# Side-chain replacements in a minibinder against a DUF2188 protein

The target was a bacterial DUF2188 domain-containing protein, or possibly one domain of it.

Target sequence: MRNEHHVVPNAKGGWDIKKPNVQSTLGHYSTKKEAVNQARIMSRSAQSELVIHNKNGQIAAKDSHGHDPRSSKG

Starting binder, 94 residues: MSKAEIKRVFFRYARRLKALAEAGDYRRARRLARRMARTIERLVKATGLGGKDDELEDMYVDASVLADMAEGARGPRGARRVIRKVDRTIRQFQ

Predicted starting complex, target first:
Amino acid sequence: MRNEHHVVPNAKGGWDIKKPNVQSTLGHYSTKKEAVNQARIMSRSAQSELVIHNKNGQIAAKDSHGHDPRSSKG
Amino acid sequence: MSKAEIKRVFFRYARRLKALAEAGDYRRARRLARRMARTIERLVKATGLGGKDDELEDMYVDASVLADMAEGARGPRGARRVIRKVDRTIRQFQ
Repeated sequence: MRNEHHVVPNAKGGWDIKKPNVQSTLGHYSTKKEAVNQARIMSRSAQSELVIHNKNGQIAAKDSHGHDPRSSKG
Repeated sequence: MSKAEIKRVFFRYARRLKALAEAGDYRRARRLARRMARTIERLVKATGLGGKDDELEDMYVDASVLADMAEGARGPRGARRVIRKVDRTIRQFQ
């Protein structure tokens, strides 16, 4: 199972934090700023990859918090 | 401050961050990226348009991501990730 936290737009408004293959949302926020801030905290704690989506569904950013040692070198 | 002025501030920070990453000055790059994130957040908040303007939200988010990426950028590979994100972000907001 991938260790990721996704920030995705909700069709009814706002933004959700989700993990792969988990049906329930971990949180729902009215702004992207709030959702990203909370997801970053979760991602750092879980040492996961933070994956931020645009409203069009495309990936806007990936920000890893605990992956490949070669990435840690720089 | 207008949205156009906030964008100008964002671009000025982003270009400077890229230059520091290219120069291998990772300590200054990290400090600048943190300042960028704080400054953009403050400016967006002052508009009262937080949550109402997608581009302002995206600028705040991208500045915060750049700061987070810069914390992990301790060598050329991390620096390249920061540089690529800066380039993509500038293209997005032009």

The site combined a target helix bearing K32, K33, V36, R40 and R44 with strand and loop residues between I52 and H65. The binder met it mainly through helix 3. All structures and binding effects were computed, not measured, and may be mistaken. Each step was compared with the parent sequence, the best design up to that point, and every replacement was made in the binder.

Step 1. E57→L + P76→Y replaced a helix 3 glutamate that hydrogen-bonded to the backbone of target K32 and K33, and a helix 4 proline that grazed target G74. With these replacements, predicted affinity decreased. The variant could not be placed reliably on the target. Leucine's side chain cannot form hydrogen bonds, but either change could have been responsible.

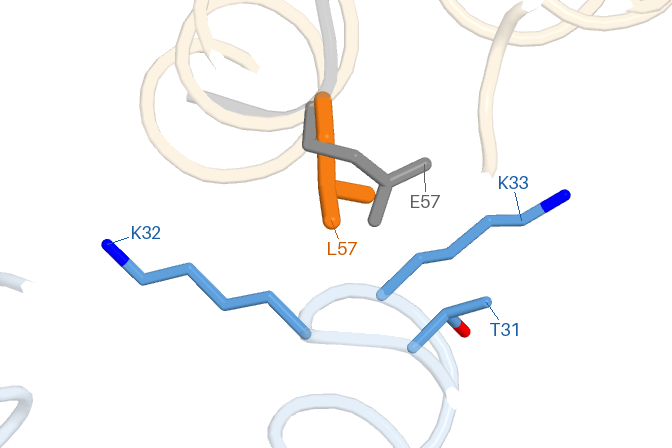
E57→L overlaid on the parent pose near target T31, K32 and K33, with the old side chain gray, the new one orange and target residues blue. These views use one predicted model apiece and draw its polar contacts as dashes; only those that persist from model to model count as bonds in the text.

Step 2. D62→Q changed a helix 3 aspartate with no lasting target contact. Here the replacement lowered predicted binding. No dependable binding arrangement emerged, and the parent's contacts did not explain why.

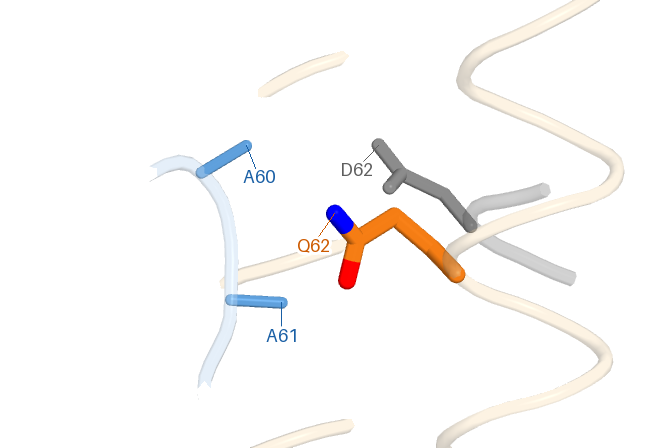
D62→Q near target A60 and A61.

Step 3. G72→K replaced a helix 3 glycine that brushed target S72. Predicted affinity afterwards was improved, and the variant became the parent sequence. The lysine formed a salt bridge with target D63 and a hydrogen bond to the backbone of target S64. Binder V65 gained packing against target A61 and D63, while binder D68 lost its salt bridge to target R40. A positive charge probably suited this spot, where binder D68 and target D63 lay close together.

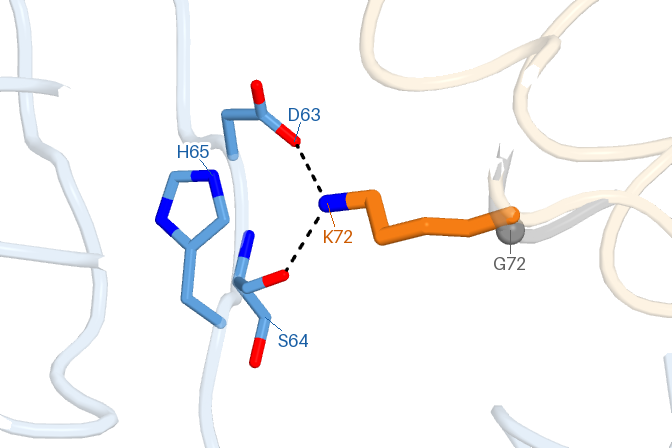
G72→K near target D63, S64 and H65.

Step 4. E57→R + Y60→F changed the backbone-bonding glutamate and a helix 3 tyrosine that lay against target K33 and hydrogen-bonded to target N37. With this pair, expected affinity fell sharply. The binder's position became uncertain. Arginine may have been repelled by target K32 and K33, although the loss of the tyrosine hydroxyl could also have mattered.

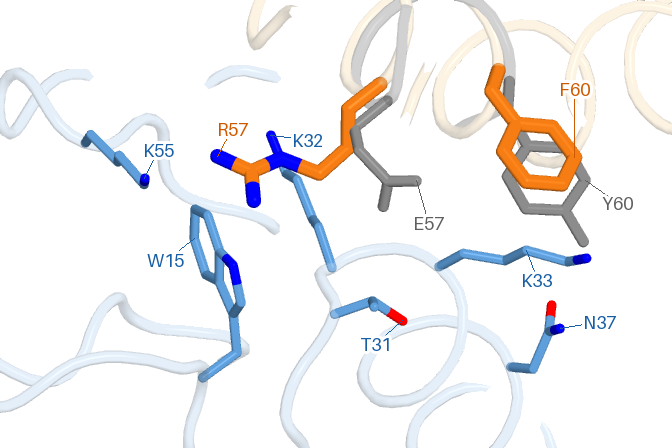
E57→R + Y60→F overlaid on the parent pose near target W15, T31, K32, K33, N37 and K55.

Step 5. E57→Q altered only the glutamate that bonded to the backbone of target K32 and K33. Here the replacement greatly lowered modelled binding, leaving no trustworthy placement. Glutamine has nearly the same shape but no charge, which suggested that the carboxylate itself mattered. Exposed backbone NH groups at the start of a helix often favor such a partner.

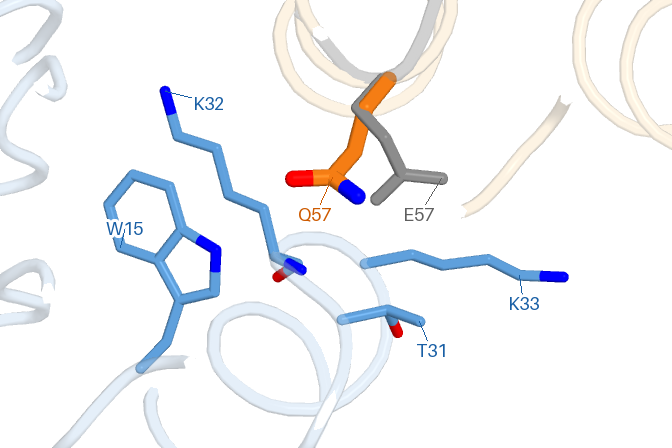
E57→Q overlaid on the parent pose near target W15, T31, K32 and K33.

Step 6. R74→T shortened a loop residue that skimmed target G74. Computed affinity was essentially unchanged, and the parent sequence was kept. Threonine lightly touched target K73 and G74, and binder V65 lost its packing against target A61 and D63. The loop side chain probably contributed little.

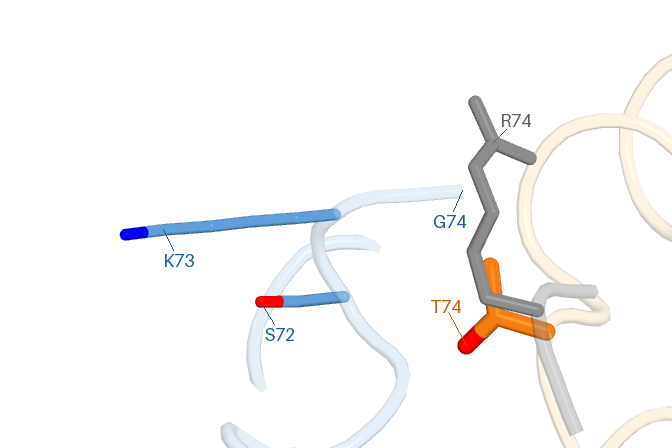
R74→T near target S72, K73 and G74.

Step 7. G78→L added bulk in helix 4, where glycine had only grazed target G74. With leucine, predicted affinity stayed about level, and the replacement was not carried forward. The new side chain scarcely reached target S71, apparently burying too little surface to matter.

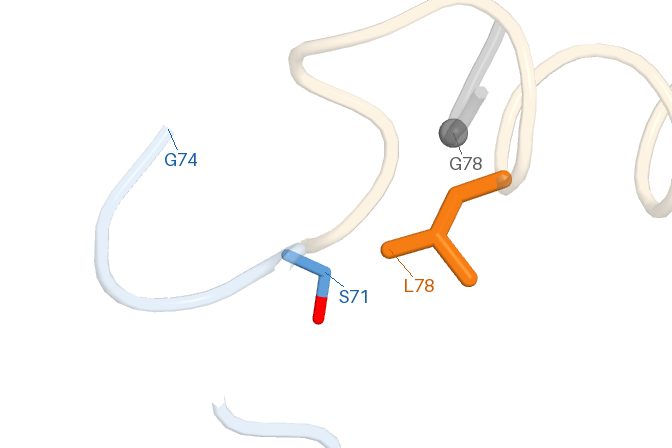
G78→L near target S71 and G74.

Step 8. D68→Y replaced a helix 3 aspartate that formed a salt bridge with target R44, hydrogen-bonded to target H65 and sat against the like-charged target D63. Here tyrosine lowered predicted binding steeply. No reliable complex emerged. Losing the salt bridge, or crowding the site with a ring, probably outweighed any relief from repulsion.

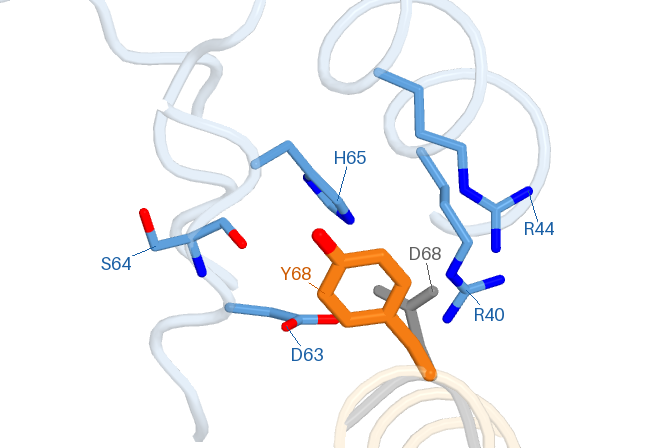
D68→Y overlaid on the parent pose near target R40, R44, D63, S64 and H65.

Step 9. Y60→D replaced the tyrosine that contacted target K33 and N37. Predicted affinity afterwards was greatly improved, and this variant became the parent sequence. Aspartate kept the packing against K33 and added a salt bridge to it. Binder V61 also gained contact with that lysine, while binder E57 lost its bond to the K33 backbone and binder V65 left target D63. Charge pairing probably served this basic patch better than a ring did.

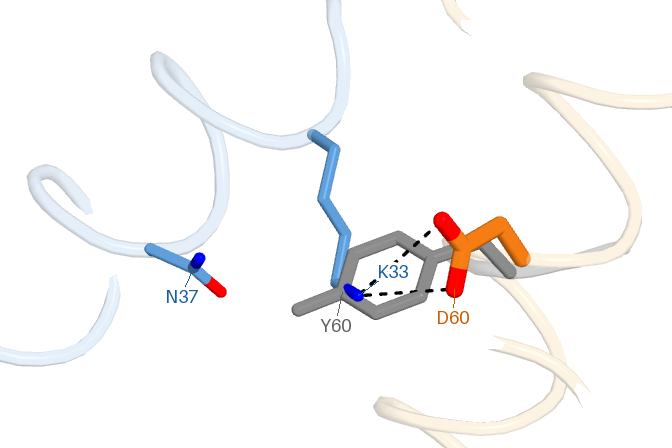
Y60→D near target K33 and N37.

Step 10. E41→R + K85→R changed a helix 2 glutamate salt-bridged to target K33 and a helix 4 lysine hydrogen-bonded to the backbone of target A60. With both arginines, expected affinity dropped markedly, and the binder could not be positioned with confidence. Charge reversal beside K33 was a plausible cause, but neither replacement was tested alone.

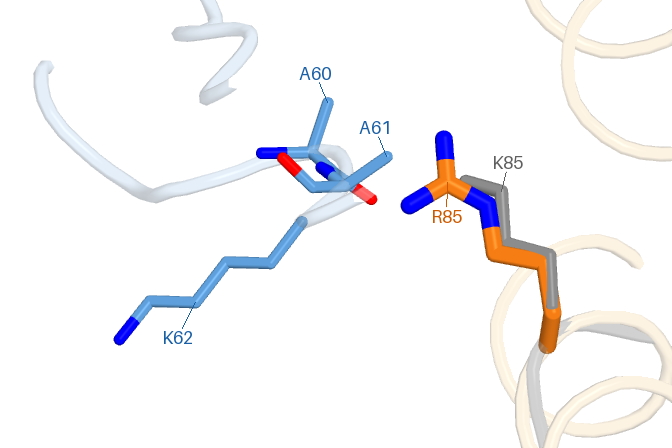
K85→R overlaid on the parent pose near target A60, A61 and K62.

Step 11. D60→E + I83→K lengthened the aspartate paired with target K33 and changed a helix 4 isoleucine that had no regular target partner. Here the pair lowered modelled binding. Glutamate kept the packing and the salt bridge, and the new lysine found no steady partner, so the contacts left the decline unexplained.

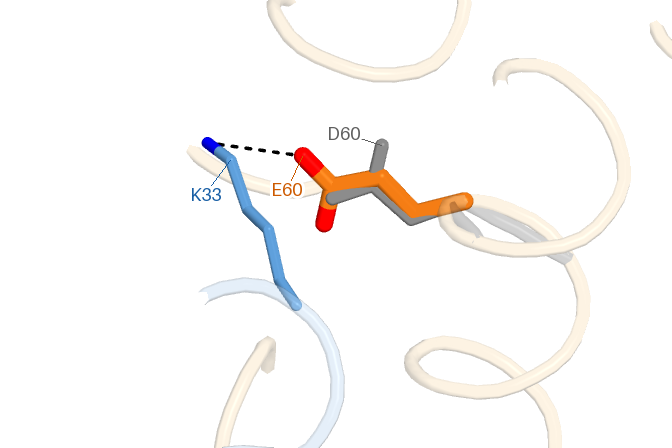
D60→E near target K33.

Step 12. E41→H + E57→D changed two glutamates, the first paired with target K33, the second resting on target T31 and K32 and bonded to the K32 backbone. Predicted affinity afterwards was much reduced. The binder shifted: histidine only brushed K33, and aspartate touched K32 without the backbone bond. Binder D68 regained its bridge to target R40, but hydrogen bonds to target H65 and S64 were lost. A lost charge, a shorter reach or both may have been responsible.

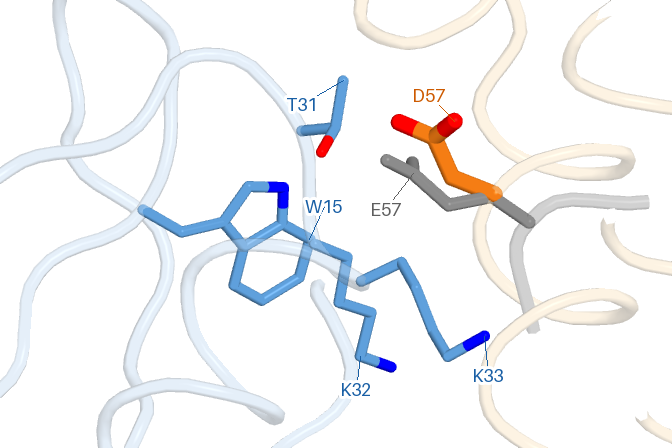
E57→D near target W15, T31, K32 and K33.

Step 13. D62→Q was tried on the current parent sequence, where the aspartate still lacked a steady target contact. With glutamine, computed affinity decreased again. It hydrogen-bonded to the backbone of target A60, binder K85 lost its own bond there, and binder D68 gained packing against target R40. Glutamine may simply have displaced an existing partner.

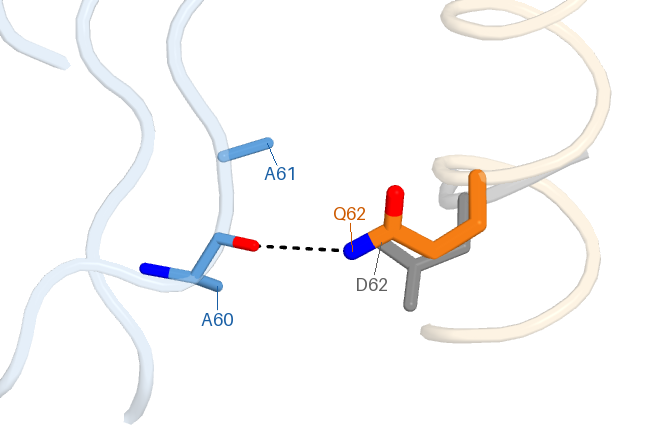
D62→Q near target A60 and A61.

Step 14. E57→L, this time alone, replaced the glutamate lying against target T31 and K32. Here leucine greatly lowered predicted binding, and no convincing placement was found. A nonpolar side chain apparently could not make up for the lost charge and backbone bond.

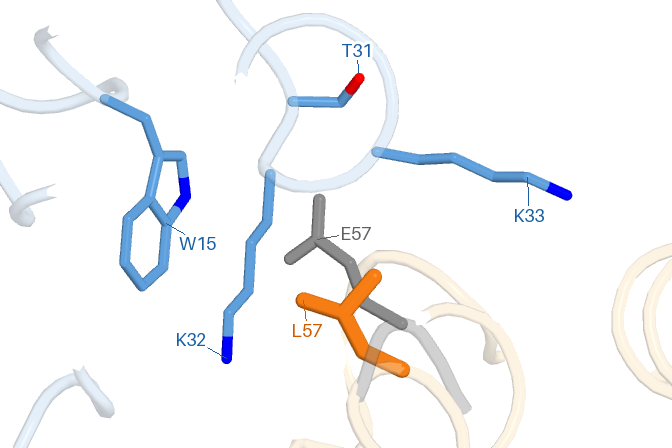
E57→L near target W15, T31, K32 and K33.

Step 15. E57→P replaced the same helix 3 glutamate, with its bond to the target K32 backbone. Modelled affinity afterwards was severely reduced. Proline made no lasting target contact. It lacks the carboxylate and may also have distorted the helix.

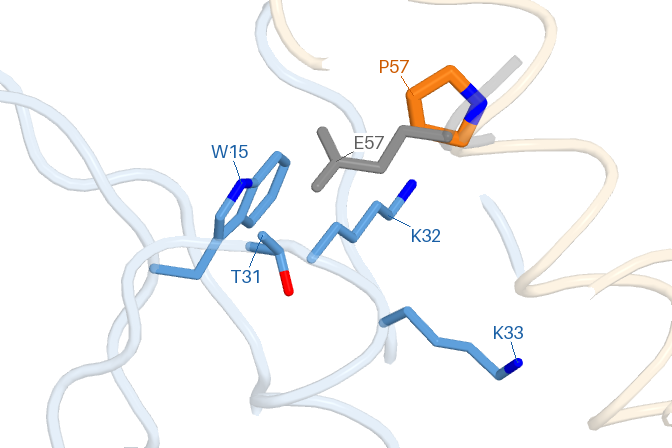
E57→P near target W15, T31, K32 and K33.

Step 16. D54→E + R74→L changed a helix 3 aspartate that packed and salt-bridged with target K55, and the loop arginine that skimmed target G74. With this pair, expected affinity roughly held, and the parent sequence stayed. Glutamate kept only the packing, leucine had no steady contact, and binder E57 regained its bond to the target K33 backbone. The salt bridge was perhaps minor, or its loss was offset.

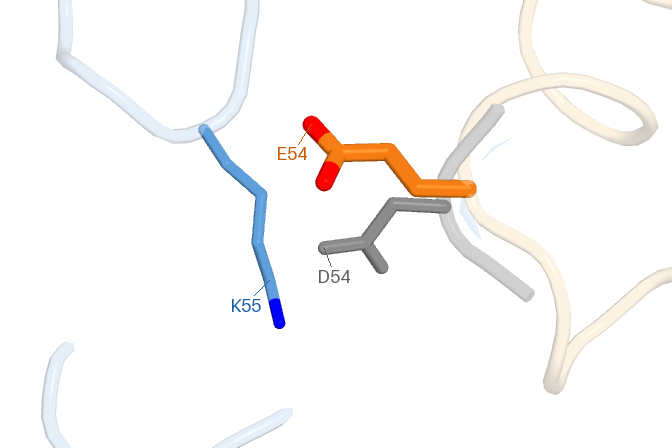
D54→E near target K55.

Step 17. D60→E, now alone, lengthened the aspartate paired with target K33. Here the replacement lowered predicted binding. Packing and salt bridge both persisted, and binder E41 gained packing against K33, so the contacts offered no explanation. The more flexible side chain may have been costlier to hold in place.

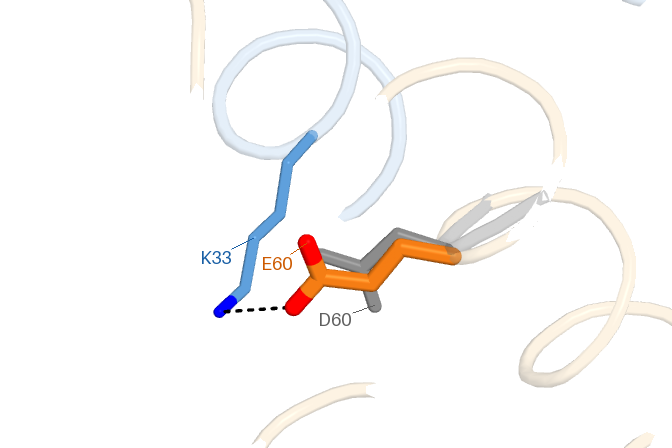
D60→E near target K33.

Step 18. K72→S + R81→Q replaced the lysine bonded to target D63 and S64, and a helix 4 arginine salt-bridged to the target's D68. Computed affinity afterwards was reduced. Neither new residue held a target contact, although binder E57 regained its bond to the target K33 backbone and binder D68 packed and paired with target R40. Losing either salt bridge could have contributed.

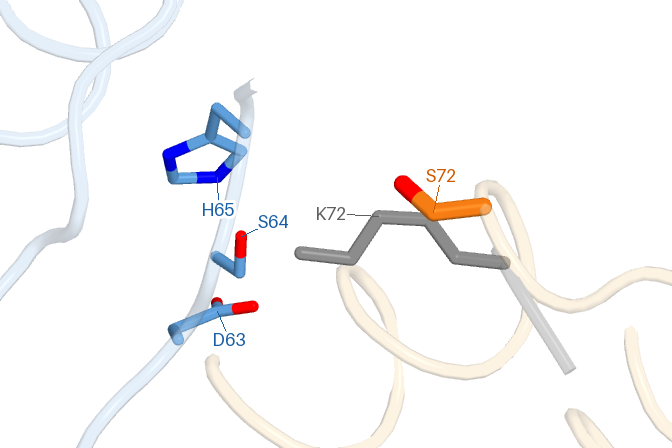
K72→S near target D63, S64 and H65.

Step 19. D62→G + K85→Q changed the aspartate without a steady target partner and the lysine bonded to the backbone of target A60. With this pair, predicted affinity increased, and both replacements were kept. Glycine made no steady contact, while glutamine preserved the A60 bond and packed against target A61. Binder E57, M69 and Q92 gained contacts with the target's K33 backbone, D63 and N54 respectively, and binder V61 left target I52. The broader contact may have helped, but neither replacement could be credited alone.

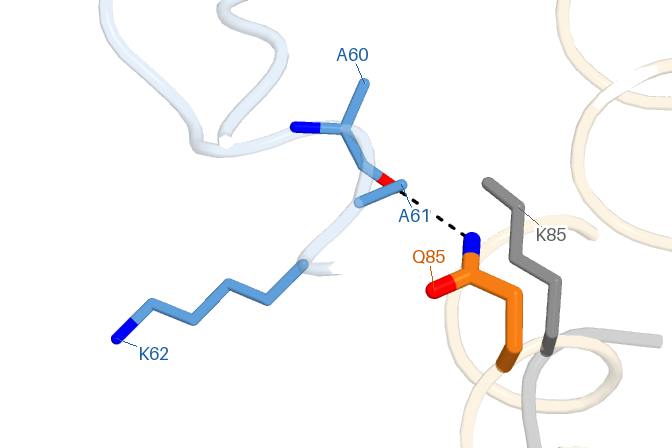
K85→Q near target A60, A61 and K62.

The best design overall carried Y60→D + D62→G + G72→K + K85→Q and was predicted to bind far better than the start.

Final binder: MSKAEIKRVFFRYARRLKALAEAGDYRRARRLARRMARTIERLVKATGLGGKDDELEDMDVGASVLADMAEKARGPRGARRVIRQVDRTIRQFQ

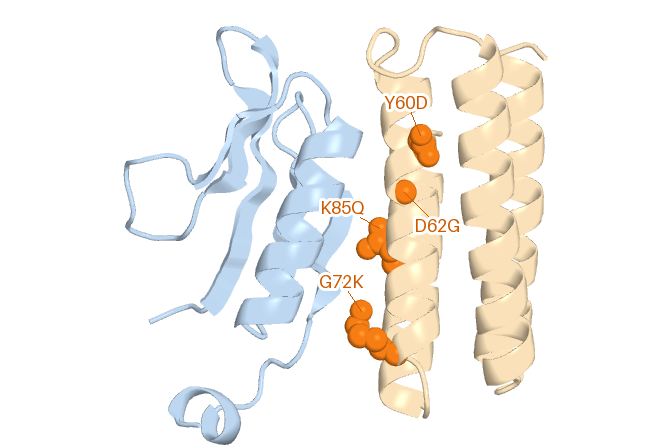
The final complex, with the target pale blue, the binder pale orange and side chains that differ from the start as orange spheres.

The predictions favored an acidic binder face against target K32 and K33, formed by E41, E57, D58 and D60. Position 57 appeared to need glutamate's charge and reach to bond with the target backbone, while position 60 did better with aspartate than with glutamate or tyrosine. Binder V61 supplied nonpolar packing on target K32, K33 and V36, and binder S64 hydrogen-bonded to target R40, although these two, like D58, were never varied.

Farther along, the predictions favored aspartate at binder position 68, facing target R44 and H65, and lysine at 72, facing target D63. Glutamine at 85, tested only together with glycine at 62, suited the target strand at A60 and A61. Binder positions 54, 74 and 78 tolerated the replacements tried. The changes to avoid, by these predictions, were loss of glutamate at 57, tyrosine at 68, glutamine at 62 and, less certainly, positive charge facing target K32 and K33.